An arginine on one of the target's helices sits in the middle of this site, where the starting nanobody's CDR3 meets it with a salt bridge, backbone hydrogen bonds and nonpolar packing. The target is a regulatory protein from an unclassified Caudoviricetes phage, possibly just one domain of it.

Target sequence: MPKLAVKRDTDYRLTVMIRGEMAAQEISIEKAAEYAGMARSTLYDLLKSPTSYFPQTLRLMRKLSIPVEEMRAAISYPW

Starting nanobody: QVQLVESGGGLVQAGGSLRLSCAASGRISSSDLFGWFRQAPGKEREFVAAILWELGLTYYADSVKGRFTISRDNAKNTVYLQMNSLKPEDTAVYYCAAEDLLIIPGGGRNQFDYWGQGTQVTVSS

Structure prediction before any mutation:
């Protein structure tokens, strides 16, 4: 089972979705950390592996108003 | 290093259309986000639209949704902004910008590292 490969692909998709939305809304790293409810240093770890911080990642994506359909697609990526 | 050159700006009557081009040269990464920003006299630069190079994900400012369409041509390394139903408030210098989304910026930095010189769009009433 390519479980690890699916997770890495999911991390890539979540990272670019978050960073792309931050760029579109002109949201700084500092503001994104505030949205996620975490320290700035921990946000960098989140951006490297969003699936490792899933509750905070979902909170951040919700604060960024990322559509539910896009979140579902990234998480449901087939194996 | 990515170099960006905008073209396609000009004078147009309200309700008209223009297509801006941003020709990119140098290294382009699959995770590069290409964006259009605009700045009117006396105002701060504002986001207009962006496209993720490989995946084709697009983003639009609320003020341009439904009127502007961003696209890219992989063969020509070019990003386009099709601007329809133009309004006088769209008058600005339009800038193309680029950022690799997998390169996480340090605190306080602007998110876009590479910028074009800008092209003037003037919409007369």
């Amino acid at each position: 089972m390519p479980k690890l490969a699916v997770k890495r692909d999911t991390d890539y998709r979540l990272t670019v979705m978050i960073r792309g939305e931050m760029a579109a809304q002109e949201i700084s790293i500092e503001k994104a950390a505030e949205y996620a409810g975490m320290a700035r240093s921990t946000l960098y770890d989140l951006l490297k592996s969003p699936t490792s911080y899933f509750p905070q990642t979902l909170r951040l994506m919700r604060k960024l108003s990322i559509p539910v359909e896009e979140m579902r697609a990234a998480i449901s990526y087939p194996w | 290093q990515v170099q960006l050159v905008e073209s396609g700006g000009g004078l147009v009557q309200a309700g008209g259309s223009l297509r801006l081009s941003c020709a990119a040269s140098g290294r382009i990464s699959s995770s590069d986000l290409f964006g259009w920003f605009r700045q009117a006299p006396g105002k701060e630069r504002e986001f207009v639209a962006a496209i993720l190079w490989e995946l084709g994900l697009t983003y639009y400012a609320d003020s341009v949704k439904g009127r502007f369409t961003i696209s890219r041509d992989n063969a020509k390394n070019t990003v386009y902004l099709q601007m329809n139903s133009l309004k006088p408030e769209d008058t600005a210098v339009y800038y193309c910008a680029a950022e690799d989304l997998l390169i996480i910026p340090g605190g306080g930095r602007n998110q876009f590292d590479y910028w074009g010189q800008g092209t003037q769009v003037t919409v007369s009433s």

Every structure and binding outcome here comes from computation, not experiment. Numbering is sequential along each chain rather than by an antibody scheme, and residues belong to the binder unless marked as the target's.

That arginine is target R19. Initially, E99 pairs with its charge, while L101, I104 and P105 lie against it. CDR2 covers target Y12, V16, G20, E21 and A24, and framework F47 rests on target A24 and E26. Each candidate is made from the best design so far.

## Candidate 1: L101T and G108N

With L101T and G108N in CDR3, the design ranks worse. L101 originally packs against target V16 and R19, while G108 only grazes the target. Threonine is shorter and more polar than leucine and may cover that patch poorly, but the variant has no reliable pose to confirm this.

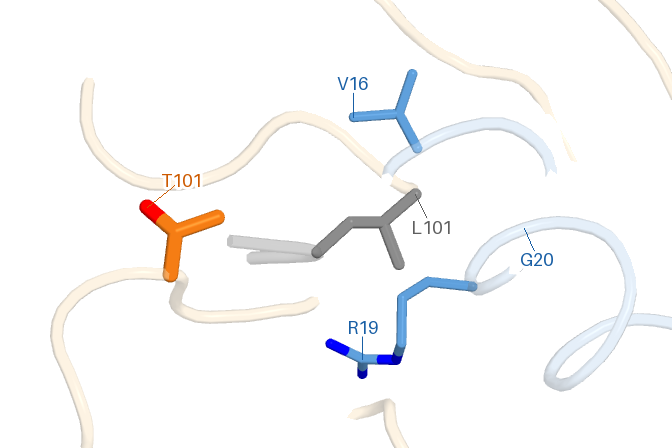
L101T laid onto the earlier pose, with the old side chain gray, the new one orange, and target V16, R19 and G20 blue. In every panel, a dashed line is a polar contact in that particular model; the discussion ignores those that don't recur across predictions.

## Candidate 2: Y59F and L101M

Computed binding goes down with Y59F and L101M. The first removes the hydroxyl from a CDR2 ring lying over target G20, E21 and A24, and the second puts a more flexible chain in CDR3. The complex cannot be modelled with confidence, and either change could be responsible.

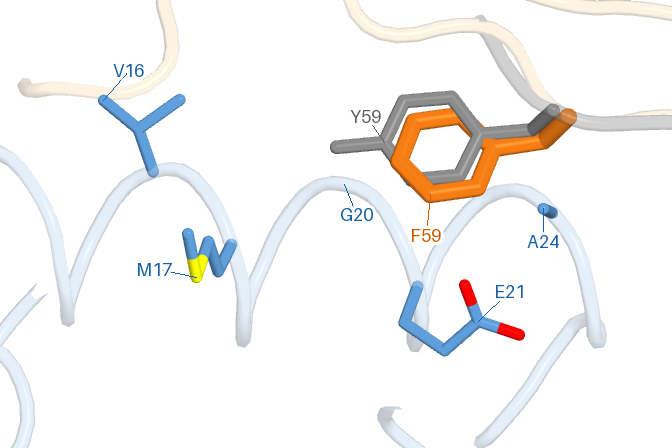
Y59F beside target V16, M17, G20, E21 and A24.

## Candidate 3: Y59W and P105R

Combining Y59W with P105R improves the modelled interface. W59 keeps the packing on target G20, E21 and A24 and adds a hydrogen bond to E21. Glycine and alanine leave a low patch on a helix, which plausibly suits a broad indole ring.

In CDR3, R105 only brushes target I29 and Y44, giving up proline's closer contacts. That points to tryptophan as the source of the gain, though the pair cannot be separated here. Both are carried forward.

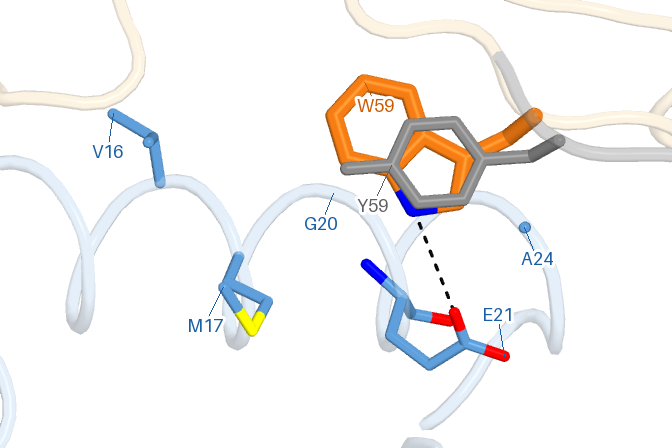
Y59W with target V16, M17, G20, E21 and A24.

## Candidate 4: I103E and G107N

The CDR3 pair I103E and G107N is expected to reduce affinity. Position 103 hardly reaches target R19 in either form. N107 stays in light contact with target R40 and Y44 but loses glycine's glancing contacts with target S28, I29 and E30. Such small differences don't explain the decline.

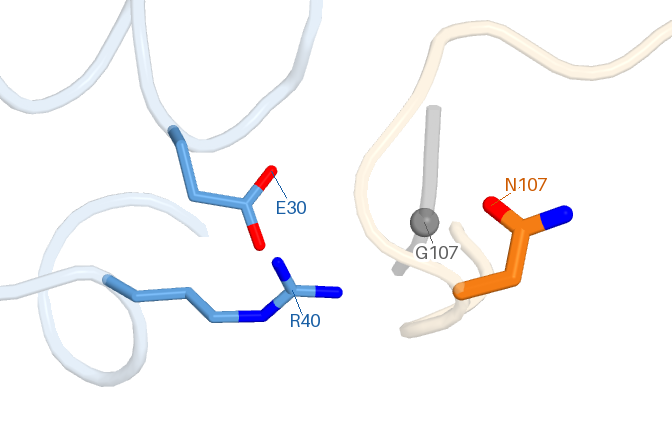
G107N near target E30 and R40.

## Candidate 5: L55D and G107Y

L55D with G107Y leaves computed binding about the same. In CDR2, D55 trades a faint contact with target Y12 for a salt bridge to target R13. Y107 now rests on target R40, and E54 on target Y12. Added contacts need not bring a net gain, perhaps because charged groups must shed water to pair. Neither substitution is kept.

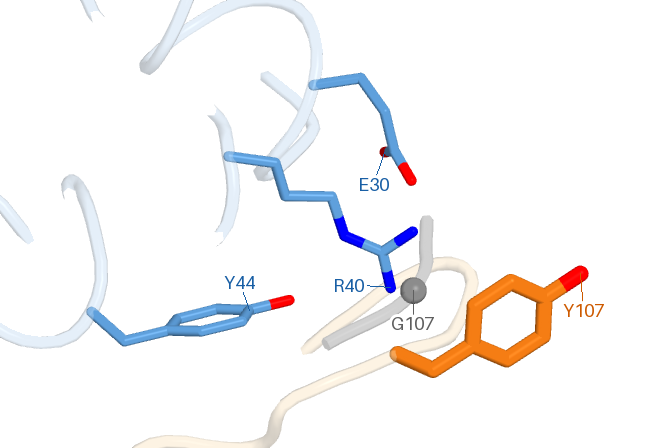
G107Y alongside target E30, R40 and Y44.

## Candidate 6: R105I

On its own, R105I ranks far worse. R105 has only marginal contact with target I29 and Y44, and the isoleucine variant gives no dependable pose, so contacts don't account for the loss. Since both proline and arginine are accommodated, one possibility is that a beta-branched side chain disturbs the loop.

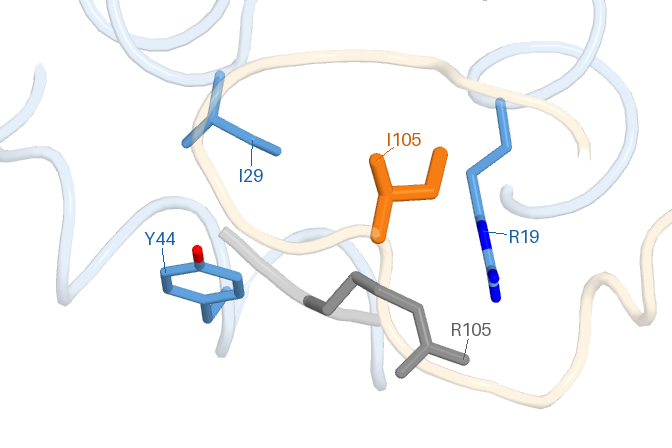
R105I with target R19, I29 and Y44.

## Candidate 7: G106S and Q111L

The modelled interface deteriorates sharply with G106S and G108's neighbour in the same loop, Q111L. Beforehand, the G106 backbone hydrogen-bonds to target Y44, and Q111 to target R19. Leucine's side chain cannot make such a bond, and serine may restrict the turn. Both explanations are tentative, because the variant's placement is uncertain.

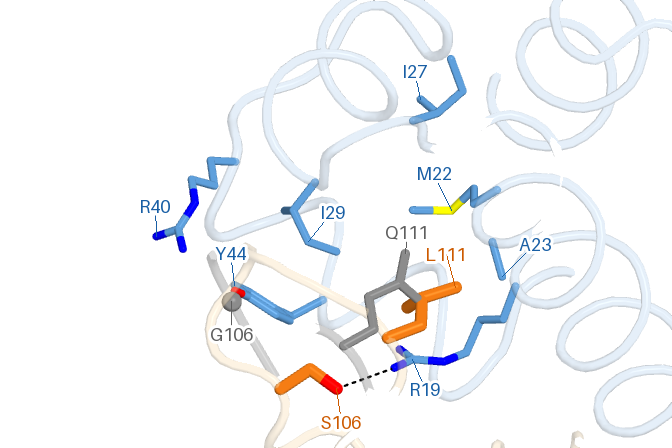
Q111L and G106S amid target R19, M22, A23, I27, I29, R40 and Y44.

## Candidate 8: G106R and Q111M

A design carrying G106R and Q111M is predicted to bind worse. R106 lies against target Y44, and M111 against target R19 and A23, but both earlier hydrogen bonds disappear. Packing seems an incomplete replacement for those polar contacts.

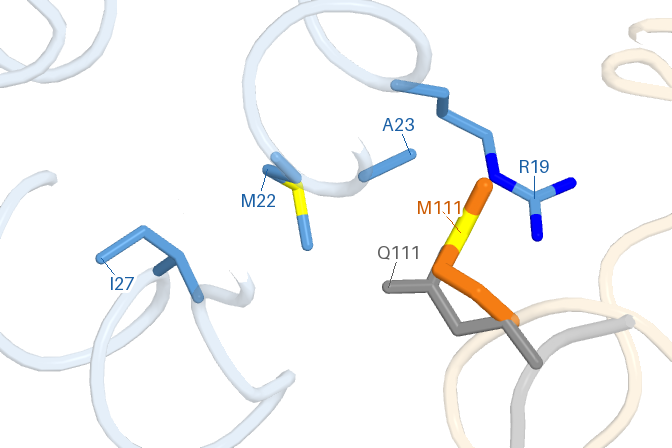
Q111M next to target R19, M22, A23 and I27.

## Candidate 9: L101I

Computed binding goes up with L101I alone. Isoleucine still packs against target V16 and R19, although the backbone hydrogen bond to R19 is lost, and W59 now reaches target V16 too. Moving the side chain's branch point may let the loops settle more closely on the helix while keeping this position nonpolar. I101 joins the best design so far.

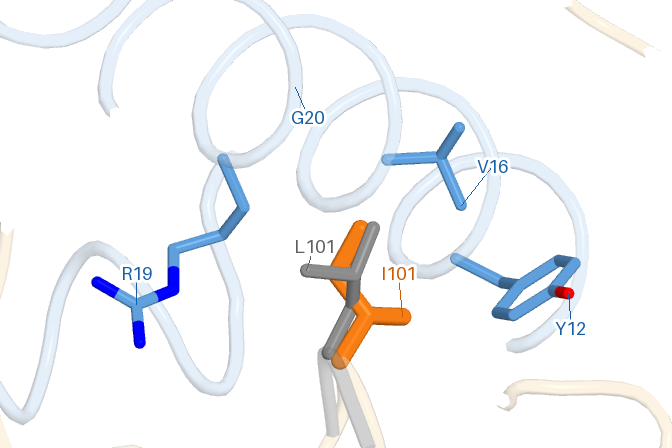
L101I among target Y12, V16, R19 and G20.

## Candidate 10: W59Y and Q111E

Together, W59Y and Q111E are expected to reduce affinity greatly. They remove the indole spanning target V16 to A24, along with the amide of Q111, a residue bonded to the backbone of target R19. Glutamate's charged side chain cannot donate to a backbone carbonyl. Either loss could matter, and no trustworthy pose distinguishes them.

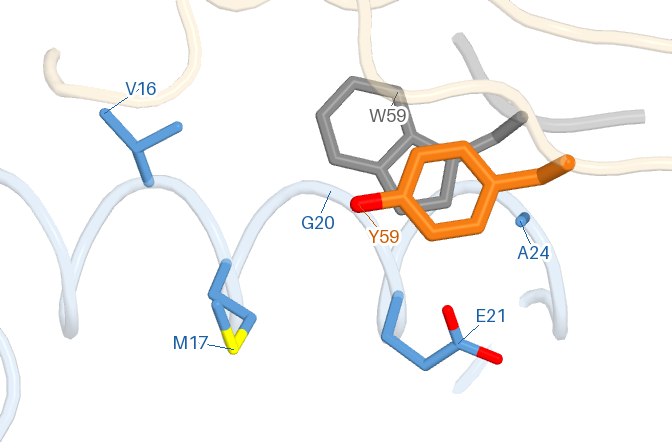
W59Y with target V16, M17, G20, E21 and A24.

## Candidate 11: L52G and G106D

L52G in CDR2 plus G106D in CDR3 ranks better. G52 gives up leucine's contact with target V16, while D106 keeps the backbone hydrogen bond that G106 by now makes to target R19.

Elsewhere, CDR1 engages, with D32 packing and hydrogen-bonding on target Y12 and L33 meeting target R19. F47 loses target E26, I101 loses target V16, and E54 loses its hydrogen bond to target Y12. Removing leucine's bulk may make room for CDR1, but neither substitution is tested alone. Both are kept.

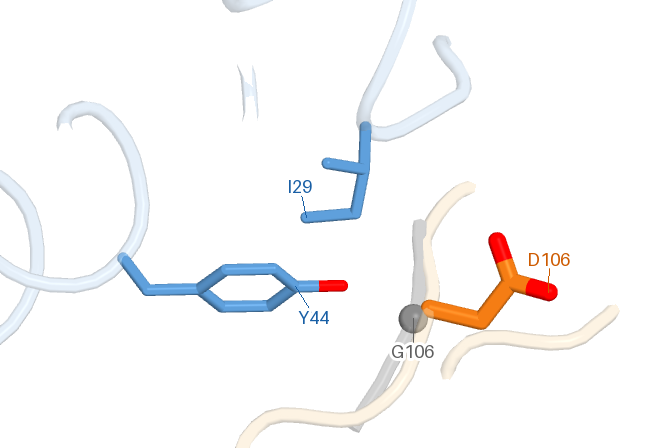
G106D near target I29 and Y44.

## Candidate 12: G108I and F112L

Computed binding drops steeply with G108I and F112L. In the best design so far, G108 makes a backbone-to-backbone hydrogen bond with target I27, and F112 covers target A23. Neither replacement holds a lasting contact. The nanobody shifts, and E54 loses its salt bridge to target R8. This end of CDR3 may need glycine's flexibility, the phenyl ring, or both.

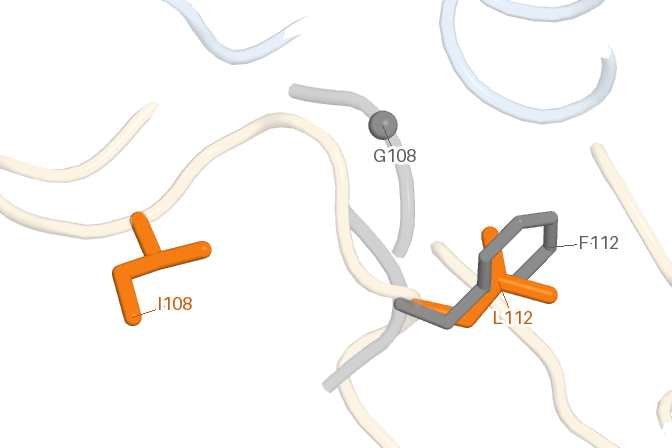
G108I and F112L, with the old binder laid onto the new pose and no target residue close enough to draw.

## Candidate 13: L55A and W59Y

Shrinking two CDR2 residues through L55A and W59Y ranks far worse. L55 lies against target Y12 and R13, whereas alanine scarcely reaches Y12. Y59 loses target V16, A24 and the hydrogen bond to E21, and D32 lets go of target Y12. Thinner coverage of the helix is the likely cost.

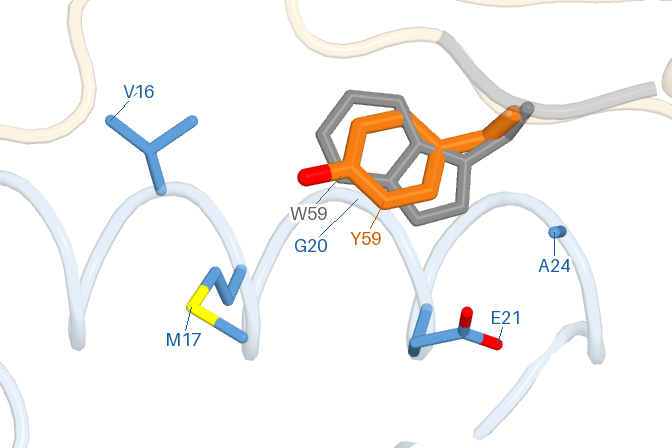
W59Y beside target V16, M17, G20, E21 and A24.

## Candidate 14: D32S

The single CDR1 substitution D32S is predicted to bind worse. Serine keeps neither the hydrogen bond nor the packing with target Y12. As the pose moves, I101 regains target V16 and R19, but L33 loses target R19 and G20. Aspartate's longer reach and carboxylate probably help hold CDR1 in place.

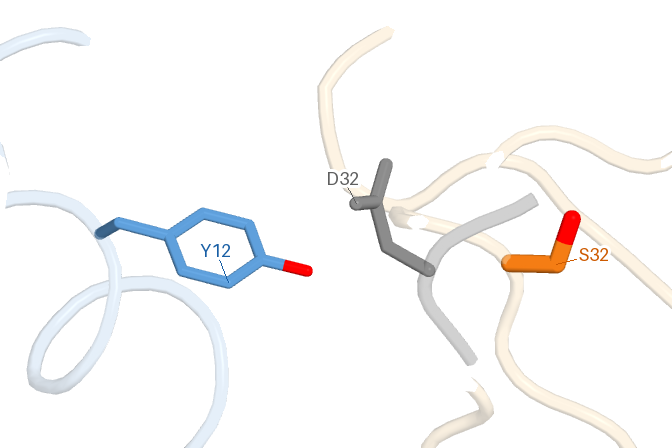
D32S next to target Y12.

## Candidate 15: L33Y and I104H

With L33Y and I104H, the modelled interface deteriorates badly. Y33 adds packing on target V16 and hydrogen bonds to the backbone of target V16 and G20. However, H104 only skims target Y44 and K48, where isoleucine fits against target R19, Y44 and L47. E54 also loses target R8 and Y12. A polar ring may suit the largely nonpolar patch poorly, though Y33 could share the blame.

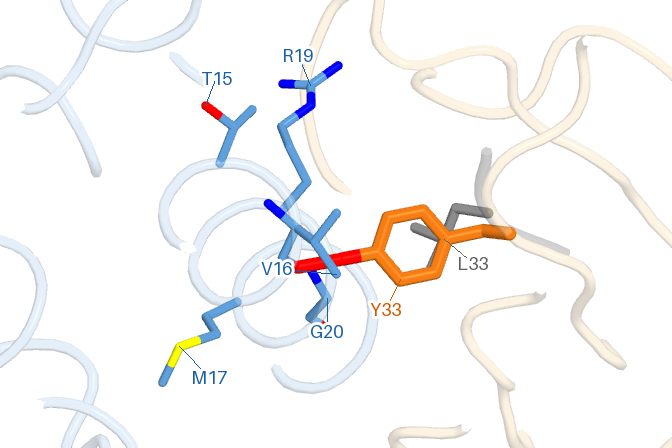
L33Y among target T15, V16, M17, R19 and G20.

## Candidate 16: W59Y and I101Y

Pairing W59Y with I101Y is expected to reduce affinity substantially. Y101 extends isoleucine's contacts with target Y12 and T15 to target V6 and V16, while Y59 loses target V16, M17 and the bond to E21. The binder moves, breaking the link between G108 and target I27. The bulkier residue at 101 may displace CDR3, compounding the loss of tryptophan.

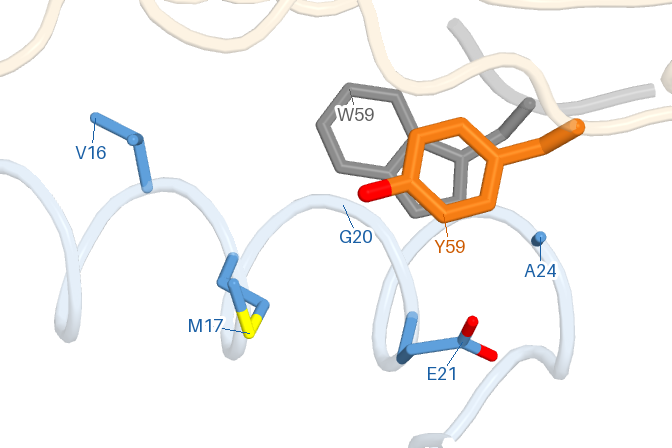
W59Y alongside target V16, M17, G20, E21 and A24.

## Candidate 17: W59Y and D106F

W59Y combined with D106F ranks much worse. Y59 covers only target G20 and E21. F106 leans on target Y44 but lacks the backbone hydrogen bond to target R19, and E54 parts from target R8. The new aromatic contact apparently cannot offset these losses.

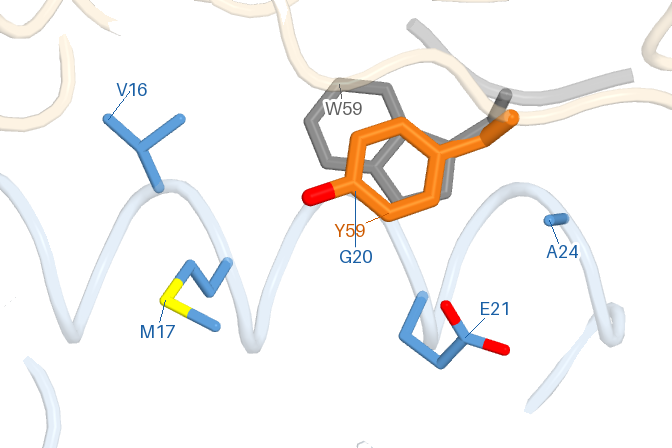
W59Y near target V16, M17, G20, E21 and A24.

## Candidate 18: F112H

F112H alone sends computed binding far down. Histidine fails to maintain phenylalanine's contact with target A23, and the pose changes. I101 gains target V16 and R19, but I104 leaves target R19 and E54 leaves target R8. A nonpolar ring against alanine's methyl group looks like a minor contact, yet it appears to help position the whole binder.

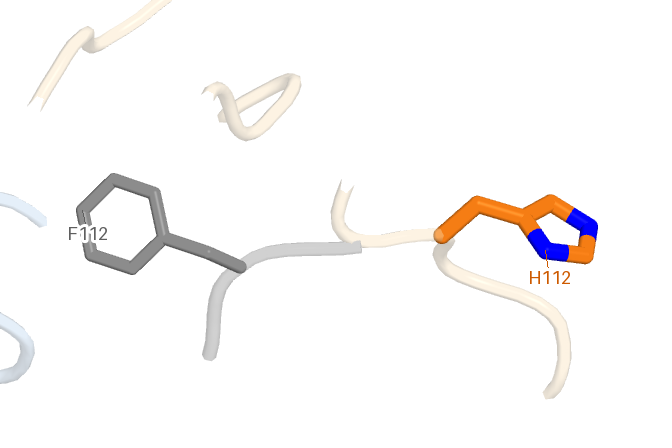
F112H, with the old binder laid onto the new pose and no target residue near enough to show.

## Candidate 19: G108H and Q111V

The nanobody with G108H and Q111V is predicted to bind far worse. H108 loses the backbone bond to target I27 and merely grazes target R40 and Y44. V111 retains none of glutamine's packing or hydrogen bonds with target R19 and A23. The binder shifts and CDR2 loses contacts too, suggesting that this part of CDR3 supports the wider interface.

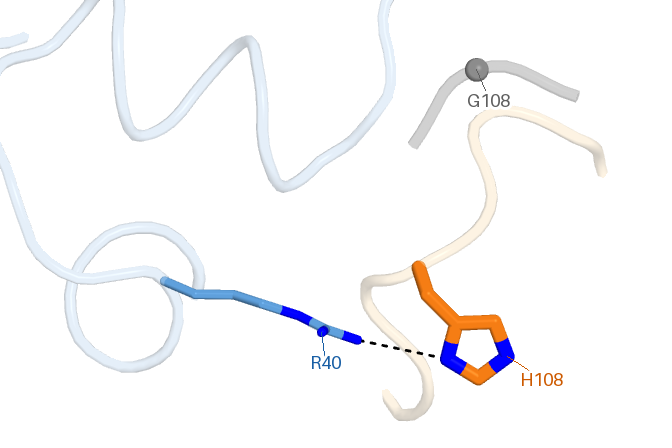
G108H near target R40, with the old binder laid onto the new pose.

## What the predictions favor

Candidate 11 is the best overall, carrying L52G, Y59W, L101I, P105R and G106D. It ranks far better than the start, and its interface is predicted with confidence.

Final nanobody: QVQLVESGGGLVQAGGSLRLSCAASGRISSSDLFGWFRQAPGKEREFVAAIGWELGLTWYADSVKGRFTISRDNAKNTVYLQMNSLKPEDTAVYYCAAEDILIIRDGGRNQFDYWGQGTQVTVSS

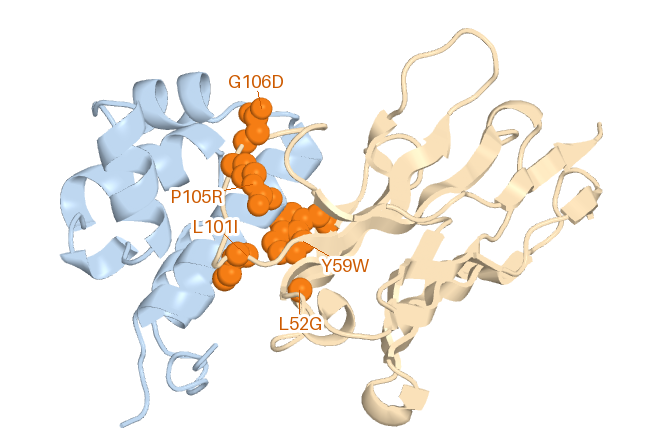
The final complex, with the target pale blue, the binder pale orange and side chains that differ from the start as orange spheres.

Along the target helix, the predictions favor tryptophan at 59, covering target G20 and its neighbours and bonding to target E21. Every return to tyrosine ranks far worse, though always alongside another substitution. Single substitutions support nonpolar F112 against target A23, isoleucine over leucine at 101, and aspartate at 32 for target Y12. L55 and acidic E54 cover the end near target Y12 and R8.

Around target R19, the favored arrangement mixes a charge partner in E99, aliphatic packing from L33 and I104, and hydrogen bonds from Q111 and the backbone at 106. Glycine at 108 pairs with the backbone of target I27, while G52 and D106 are supported only as a pair.

The predictions argue against isoleucine at 105, histidine at 112 and, from paired changes, polar residues at 104, larger ones at 108 or replacing Q111. They also discourage adding bulk for new contacts at the expense of the hydrogen bonds that appear to hold CDR3 in place.